Side-chain substitutions in a nanobody against a bacterial DUF465 domain-containing protein

The target, a bacterial DUF465 domain-containing protein, had the sequence: MSETGHDLHSLFPGQGPALHALKLQDAHFRTLAEQHHDVTLEIQRIEDGLVAASDQRVEALKKQRLQLLDEVAALVAAHEAA

The starting nanobody (VHH) had the sequence: QVQLQESGGGLVQPGGSLRLSCAASGLISTRNVRSWYRQAPGKERELVATTSSSGSFTQYADSVKGRFTISRDNAKNTVSLQMNSLKPEDTAVYYCNLFIEIGGRSEDYWGQGTQVTVSS

Structure prediction before any mutation:
Amino acid sequence: MSETGHDLHSLFPGQGPALHALKLQDAHFRTLAEQHHDVTLEIQRIEDGLVAASDQRVEALKKQRLQLLDEVAALVAAHEAA
Amino acid sequence: QVQLQESGGGLVQPGGSLRLSCAASGLISTRNVRSWYRQAPGKERELVATTSSSGSFTQYADSVKGRFTISRDNAKNTVSLQMNSLKPEDTAVYYCNLFIEIGGRSEDYWGQGTQVTVSS
Repeated sequence: MSETGHDLHSLFPGQGPALHALKLQDAHFRTLAEQHHDVTLEIQRIEDGLVAASDQRVEALKKQRLQLLDEVAALVAAHEAA
Repeated sequence: QVQLQESGGGLVQPGGSLRLSCAASGLISTRNVRSWYRQAPGKERELVATTSSSGSFTQYADSVKGRFTISRDNAKNTVSLQMNSLKPEDTAVYYCNLFIEIGGRSEDYWGQGTQVTVSS
């Protein structure tokens, strides 16, 4: 079934103000957030049976999502260190 | 050019533990995702665990959650899989995988596999 907790606020608890500031101030963050949302939605559609995809496609999407999270985490960390 | 070498497989009793390791060599992007897969006789290869480039984000197959832990040591280009509370159904060849996405193109690299046997 679908997994809860894949949105960025759920994945970065207590860091809502940093996420909000980055959304307003950082174009790279906005690109990463859009990409993460798109990949998350595509995985959900495949797992819900709305879109056909190979196992390899879903696995690649899940790996891409983890890579996007690392990039967001780096931006959040840099923002809080400033 | 990227080469992966698994180690740590073997024969273990149910309830036992093993730690698999996978060393990567060659020209490797720092942005790589490491995974463990397994394939039991007569079954399709399945993803077991995956970890992000920093090691901070992980995902596990439901059948191994709470029993297996993936970790990585980026200074040594090594990923490990700690397998606790092993069951006969964990018997499989385990493969490490290194995934890179460059310019929208995905590349996967595979080790040759290490056998894990859990005898009941």

The site was a largely helical surface. At one end, target K63 met binder V33, Y37, N97, F99 and D108; at the other, CDR2 covered target F12, L66, L69, D70 and A73. Numbering runs sequentially along each chain and follows no antibody scheme. All structures and outcomes came from computation rather than from an assay.

(1) The first mutant combined S53A in CDR2 with E101K in CDR3. Binder S53 had made a backbone hydrogen bond to target D70, and E101 had lain against and hydrogen-bonded to target Q64. Modelling the pair suggested better binding. Those contacts survived, and K101 added a backbone hydrogen bond with target Q67. That bond, or a positive charge facing an acidic target, may have helped, although neither substitution was tested alone. The mutant became the current lead.

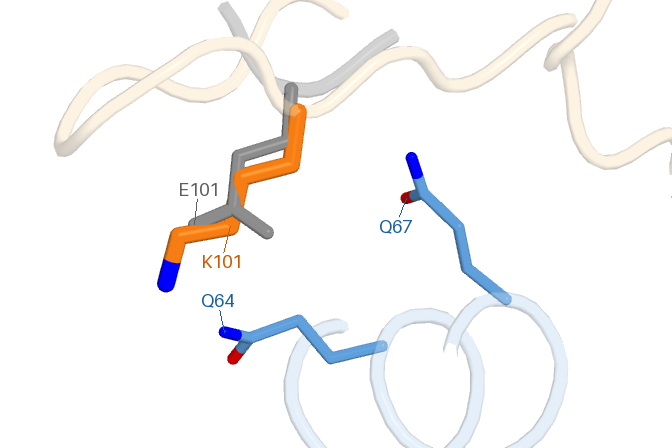
E101K is shown beside target Q64 and Q67, with the old side chain gray, the new one orange and target residues blue. Here and below, any dashes link polar atoms that lie close in one sampled model; the text follows the consensus of the predictions, so the two can differ.

(2) S56R replaced a CDR2 serine that had no persistent contact. Predicted engagement with the target intensified, and the substitution was carried forward. R56 rested on target F12, while binder V33 gained target Q67 and binder F99 lost target A60. The long arginine probably extended the interface over the aromatic ring.

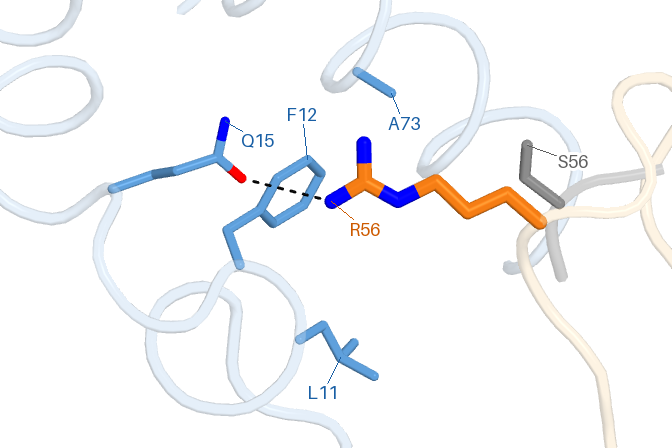
S56R is shown with target L11, F12, Q15 and A73.

(3) Q59T in CDR2 accompanied N97E in CDR3. Binder Q59 had hydrogen-bonded to target R65 and leaned on L66, and binder N97 had hydrogen-bonded to target K63. The computed verdict was destabilizing, so the current lead stood. T59 only grazed L66, and E97 formed a salt bridge with K63 as binder D108 lost its own. The new acid may merely have displaced an existing partner, while threonine lacked glutamine's reach.

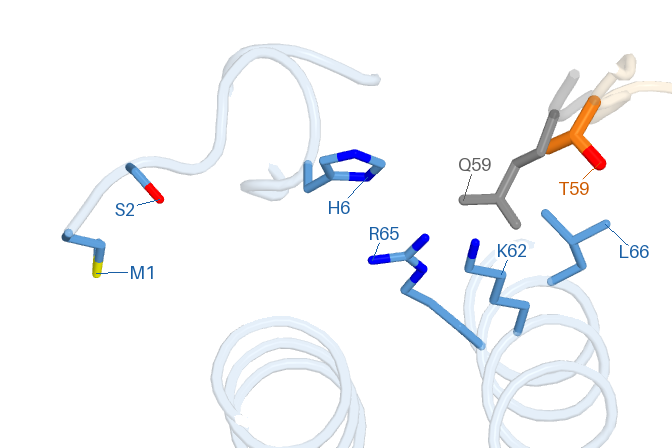
Q59T is shown with target residues including K62, R65 and L66.

(4) Q59T was next paired with N97Y, again altering the binder's contacts with target R65, L66 and K63. Modelling suggested far poorer binding than for the current lead. The nanobody could not be placed reliably, so crowding of K63 by tyrosine remained conjecture.

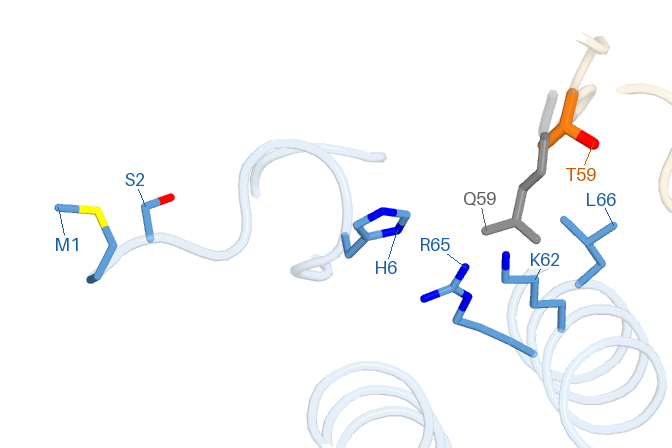
Q59T is drawn near target K62, R65 and L66.

(5) R56K and F57L changed adjacent CDR2 residues. Both had touched target F12, and binder F57 had also covered target L69, D70 and A73. Predicted engagement remained about steady, and the pair was not retained. K56 only brushed D70, whereas L57 settled against target L66, L69 and D70. Leucine's nonpolar packing, with small rearrangements nearby, may have offset the loss of F12.

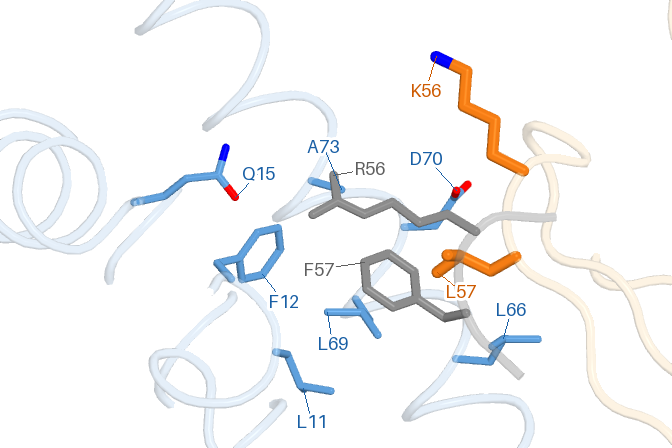
R56K and F57L are shown with target F12, L66, L69, D70 and A73.

(6) F57P and N97D replaced the binder's ring over target F12 and L69 and its amide bonded to target K63. The pair was computed to be strongly destabilizing and was discarded. No dependable pose emerged to explain this, although proline could have distorted CDR2 and aspartate could have disturbed the partners of K63.

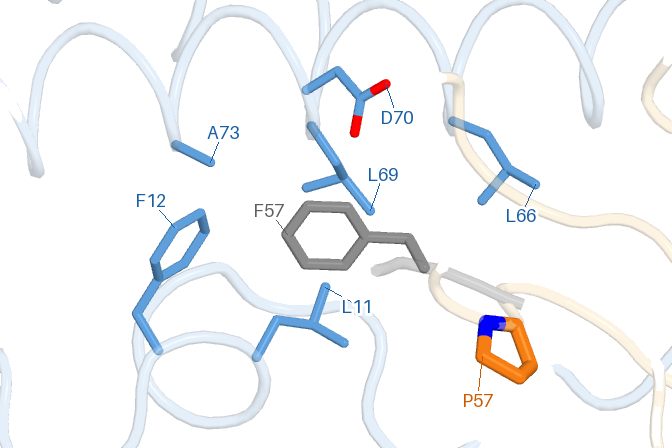
F57P is overlaid on the earlier design's pose, near target F12, L66, L69 and D70.

(7) T30R altered a CDR1 residue with no lasting target contact. Modelling suggested essentially unchanged binding, and the current lead was kept. Arginine found no partner either, presumably because the position lay outside the interface.

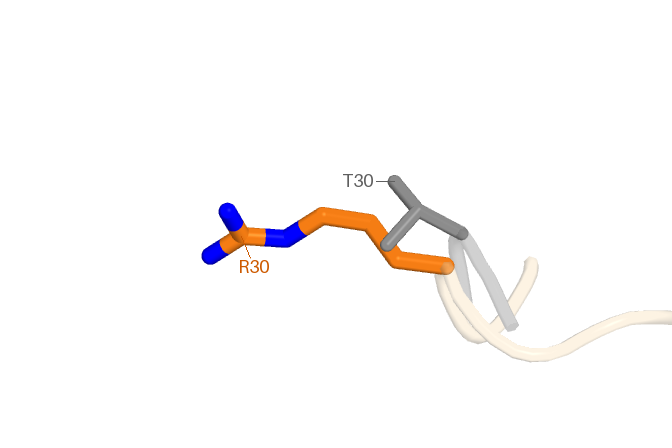
T30R is shown with no target residue close enough to draw.

(8) T51L in CDR2 came with F99W in CDR3. Binder T51 had skimmed target L66, and F99 had rested against target K63 and Q64. Engagement was predicted to strengthen, and this mutant became the current lead. Both new residues kept the same partners, while binder V33, Q59 and K101 each lost some packing. The contacts did not explain the gain; the larger indole may have covered K63 and Q64 more fully, but its effect was not isolated.

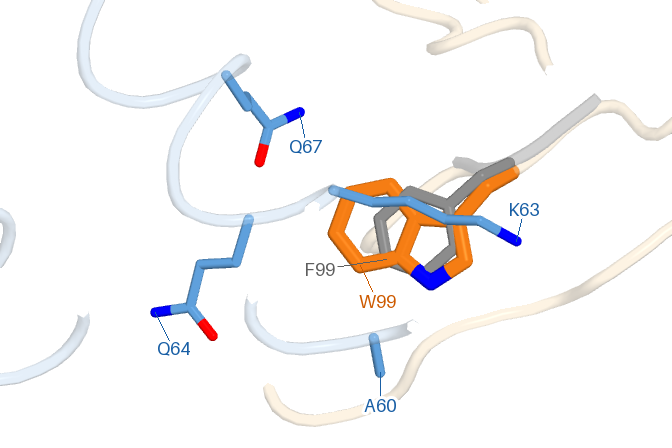
F99W is shown with target A60, K63, Q64 and Q67.

(9) S35N in CDR1 was combined with F57Y. Binder S35 had only just reached target K63, while F57 had occupied the patch around target F12 and L69. The computed verdict was severely destabilizing, and neither was kept. The pose was too uncertain to show whether a bulkier residue near K63 or a hydroxyl on the nonpolar patch was responsible.

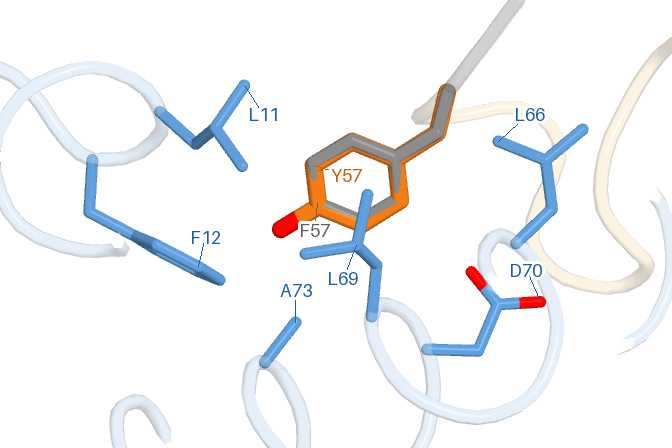
F57Y is shown with target F12, L66, L69, D70 and A73.

(10) V33I enlarged a CDR1 residue that had lain against target K63. Modelling suggested binding similar to that of the current lead, which stood. I33 also reached target L66 and Q67, so there appeared to be room for an extra methyl group but little benefit from it.

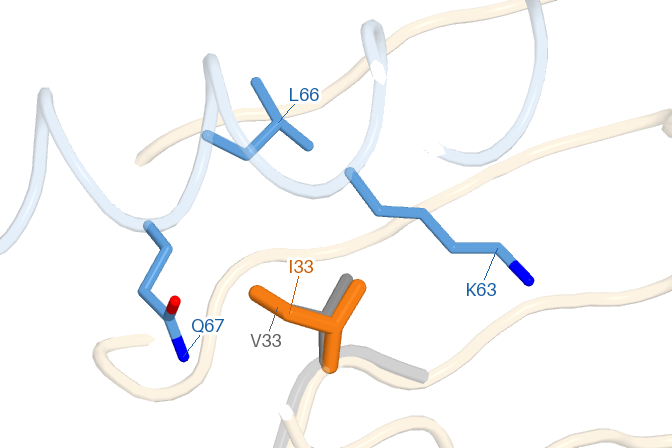
V33I is shown with target K63, L66 and Q67.

(11) V33R was joined by Q59W. Binder V33 had flanked target K63, and Q59 by then touched target K62 and hydrogen-bonded to R65. Predicted engagement faded sharply, and the pair was dropped. R33 put a positive charge beside K63, W59 kept only K62, and hydrogen bonds from binder Y37 to target E59 and binder N97 to K63 disappeared. Repulsion and lost polar bonds plausibly both contributed.

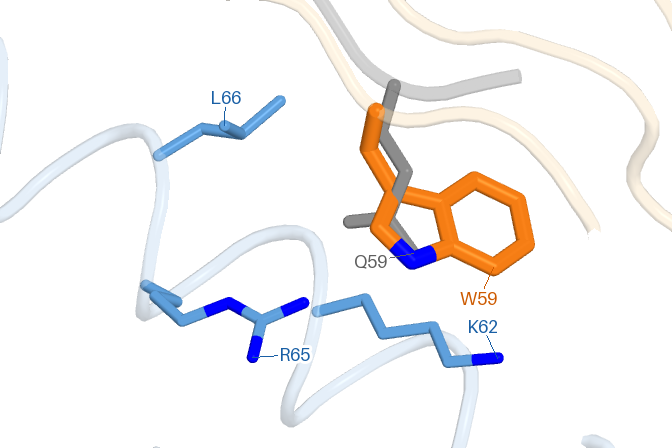
Q59W is shown with target K62, R65 and L66.

(12) S54L replaced a CDR2 serine that had held target D70 through backbone and side-chain hydrogen bonds. The change was computed to be destabilizing and was not adopted. L54 kept the backbone bond but traded the hydroxyl bond for packing, which in leucine's case apparently fell short.

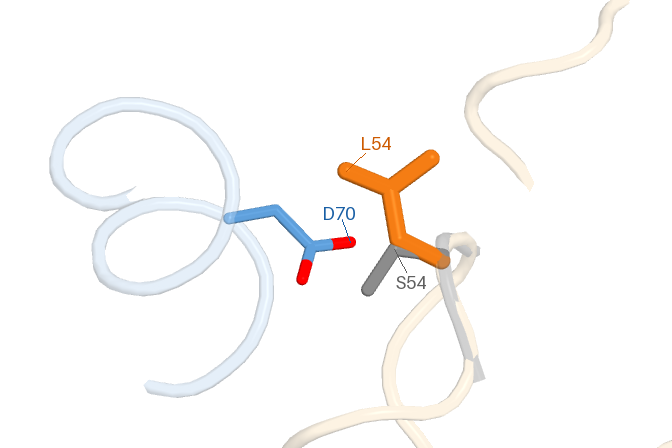
S54L is shown beside target D70.

(13) R31V in CDR1 accompanied S54F. In the current lead, binder R31 lightly touched target Q67 and E71, and S54 bonded to target D70. Modelling suggested poorer binding, so neither was retained. V31 had no stable partner, F54 lay on D70 without the hydroxyl bond, and binder T50 and S52 lost target L66. The ring may have displaced CDR2, although removing the arginine could also have mattered.

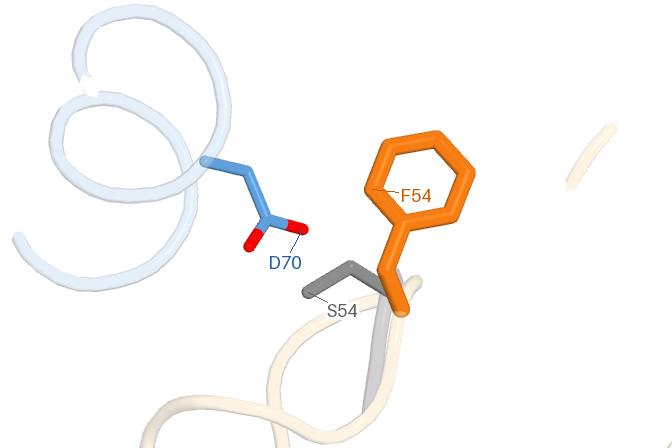
S54F is shown beside target D70.

(14) R31Q and N97L altered the binder's marginal contact with target Q67 and E71 and a hydrogen bond to target K63. Predicted engagement fell far below that of the current lead. Q31 made no regular contact, L97 pressed against K63, and the salt bridge from binder D108 vanished. Enclosing a charged lysine while removing its polar partners was the likelier cause.

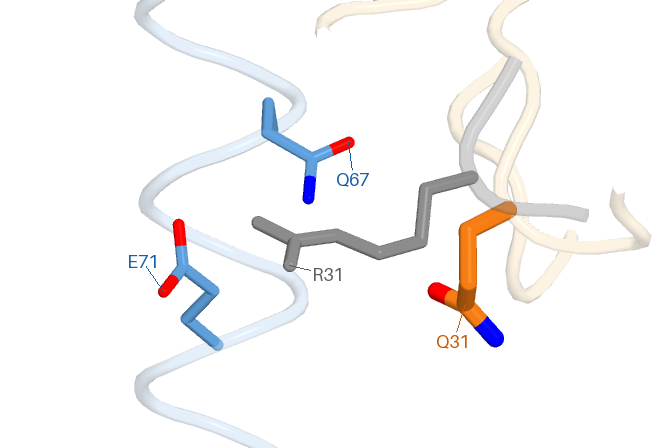
R31Q is shown with target Q67 and E71.

(15) S35D placed an acid where the binder's serine had grazed target K63. The computed verdict was strongly destabilizing, and serine was kept. D35 formed a salt bridge with K63, but binder V33 and Y37 lost their packing on that lysine, as did W99 on target Q64. The larger, charged group seemed to disrupt an already close fit.

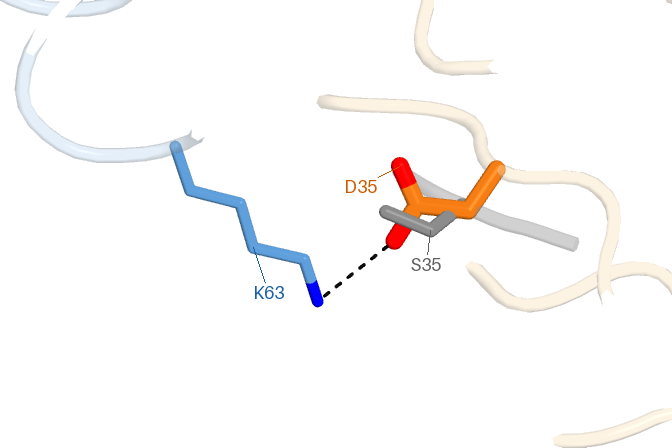
S35D is shown beside target K63.

(16) S54I removed the binder hydroxyl that had bonded to target D70. Modelling suggested little change in binding, and the current lead stood. I54 kept the backbone bond and lay against D70, just as leucine had. The hydroxyl therefore appeared dispensable, and the contacts did not explain why the two isomers differed.

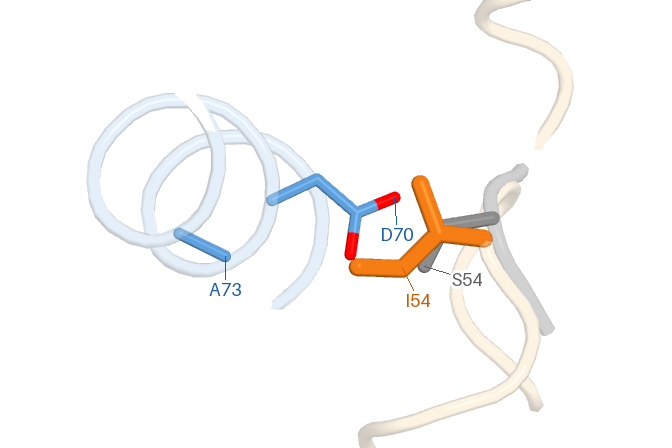
S54I is shown with target D70 and A73.

(17) A53E was combined with F57R. Binder A53 had made a backbone bond to target D70, and F57 had covered target F12, L69, D70 and A73. Predicted engagement weakened greatly, and the pair was rejected. E53 bonded to target Q67 instead, while R57 lay along L66, L69 and D70, losing F12 and A73. An acid near D70 or a charge on the nonpolar patch could each have been costly.

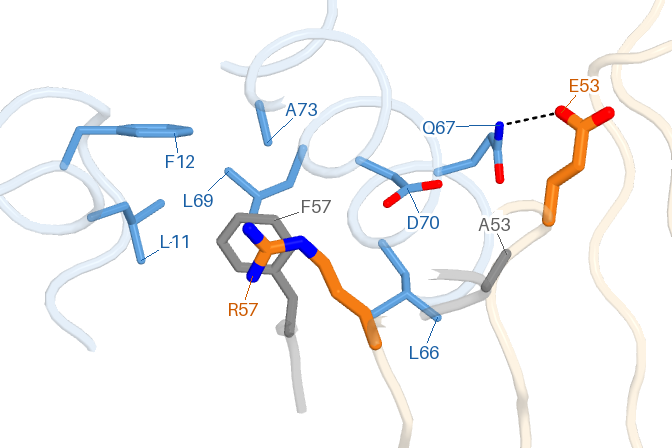
A53E and F57R are shown with target F12, L66, Q67, L69, D70 and A73.

The best design was mutant 8, which carried T51L, S53A, S56R, F99W and E101K. Its interface was modelled with confidence, and it was predicted to bind far better than the starting nanobody. Its sequence was: QVQLQESGGGLVQPGGSLRLSCAASGLISTRNVRSWYRQAPGKERELVATLSASGRFTQYADSVKGRFTISRDNAKNTVSLQMNSLKPEDTAVYYCNLWIKIGGRSEDYWGQGTQVTVSS

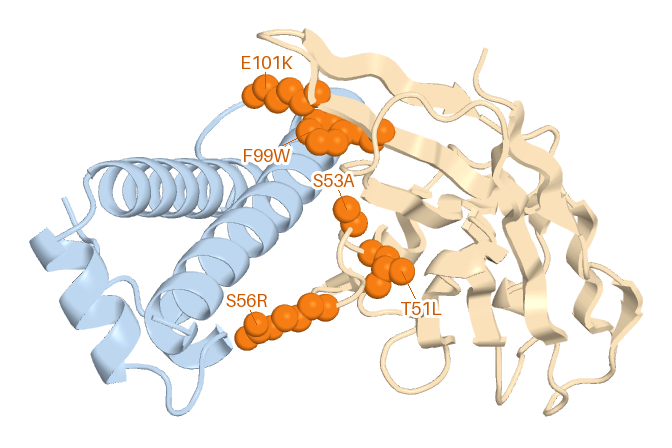
The final complex is shown with the target pale blue, the binder pale orange and side chains that differ from the start as orange spheres.

Overall, the predictions favored a binder that surrounded target K63 with packing from V33, Y37 and W99, hydrogen bonds from Y37 and N97, and a salt bridge from D108, leaving a small serine at position 35. In CDR2 they favored S52, A53 and S54 bonded to target D70, Q59 reaching target R65, and nonpolar F57 beside R56 over target F12. Binder K101 next to target Q64 belonged to a favorable pair. Isoleucine was tolerated at binder position 33 or 54, as was leucine at 57 together with lysine at 56.

The predictions disfavored extra charges of either sign beside target K63, even those that formed a salt bridge, and leucine or phenylalanine at binder position 54. Every mutant that replaced binder N97 or Q59, or put proline, tyrosine or arginine at 57, was also predicted to bind less well. These substitutions, like S54F and V33R, were seen only in pairs, so their individual costs remained uncertain.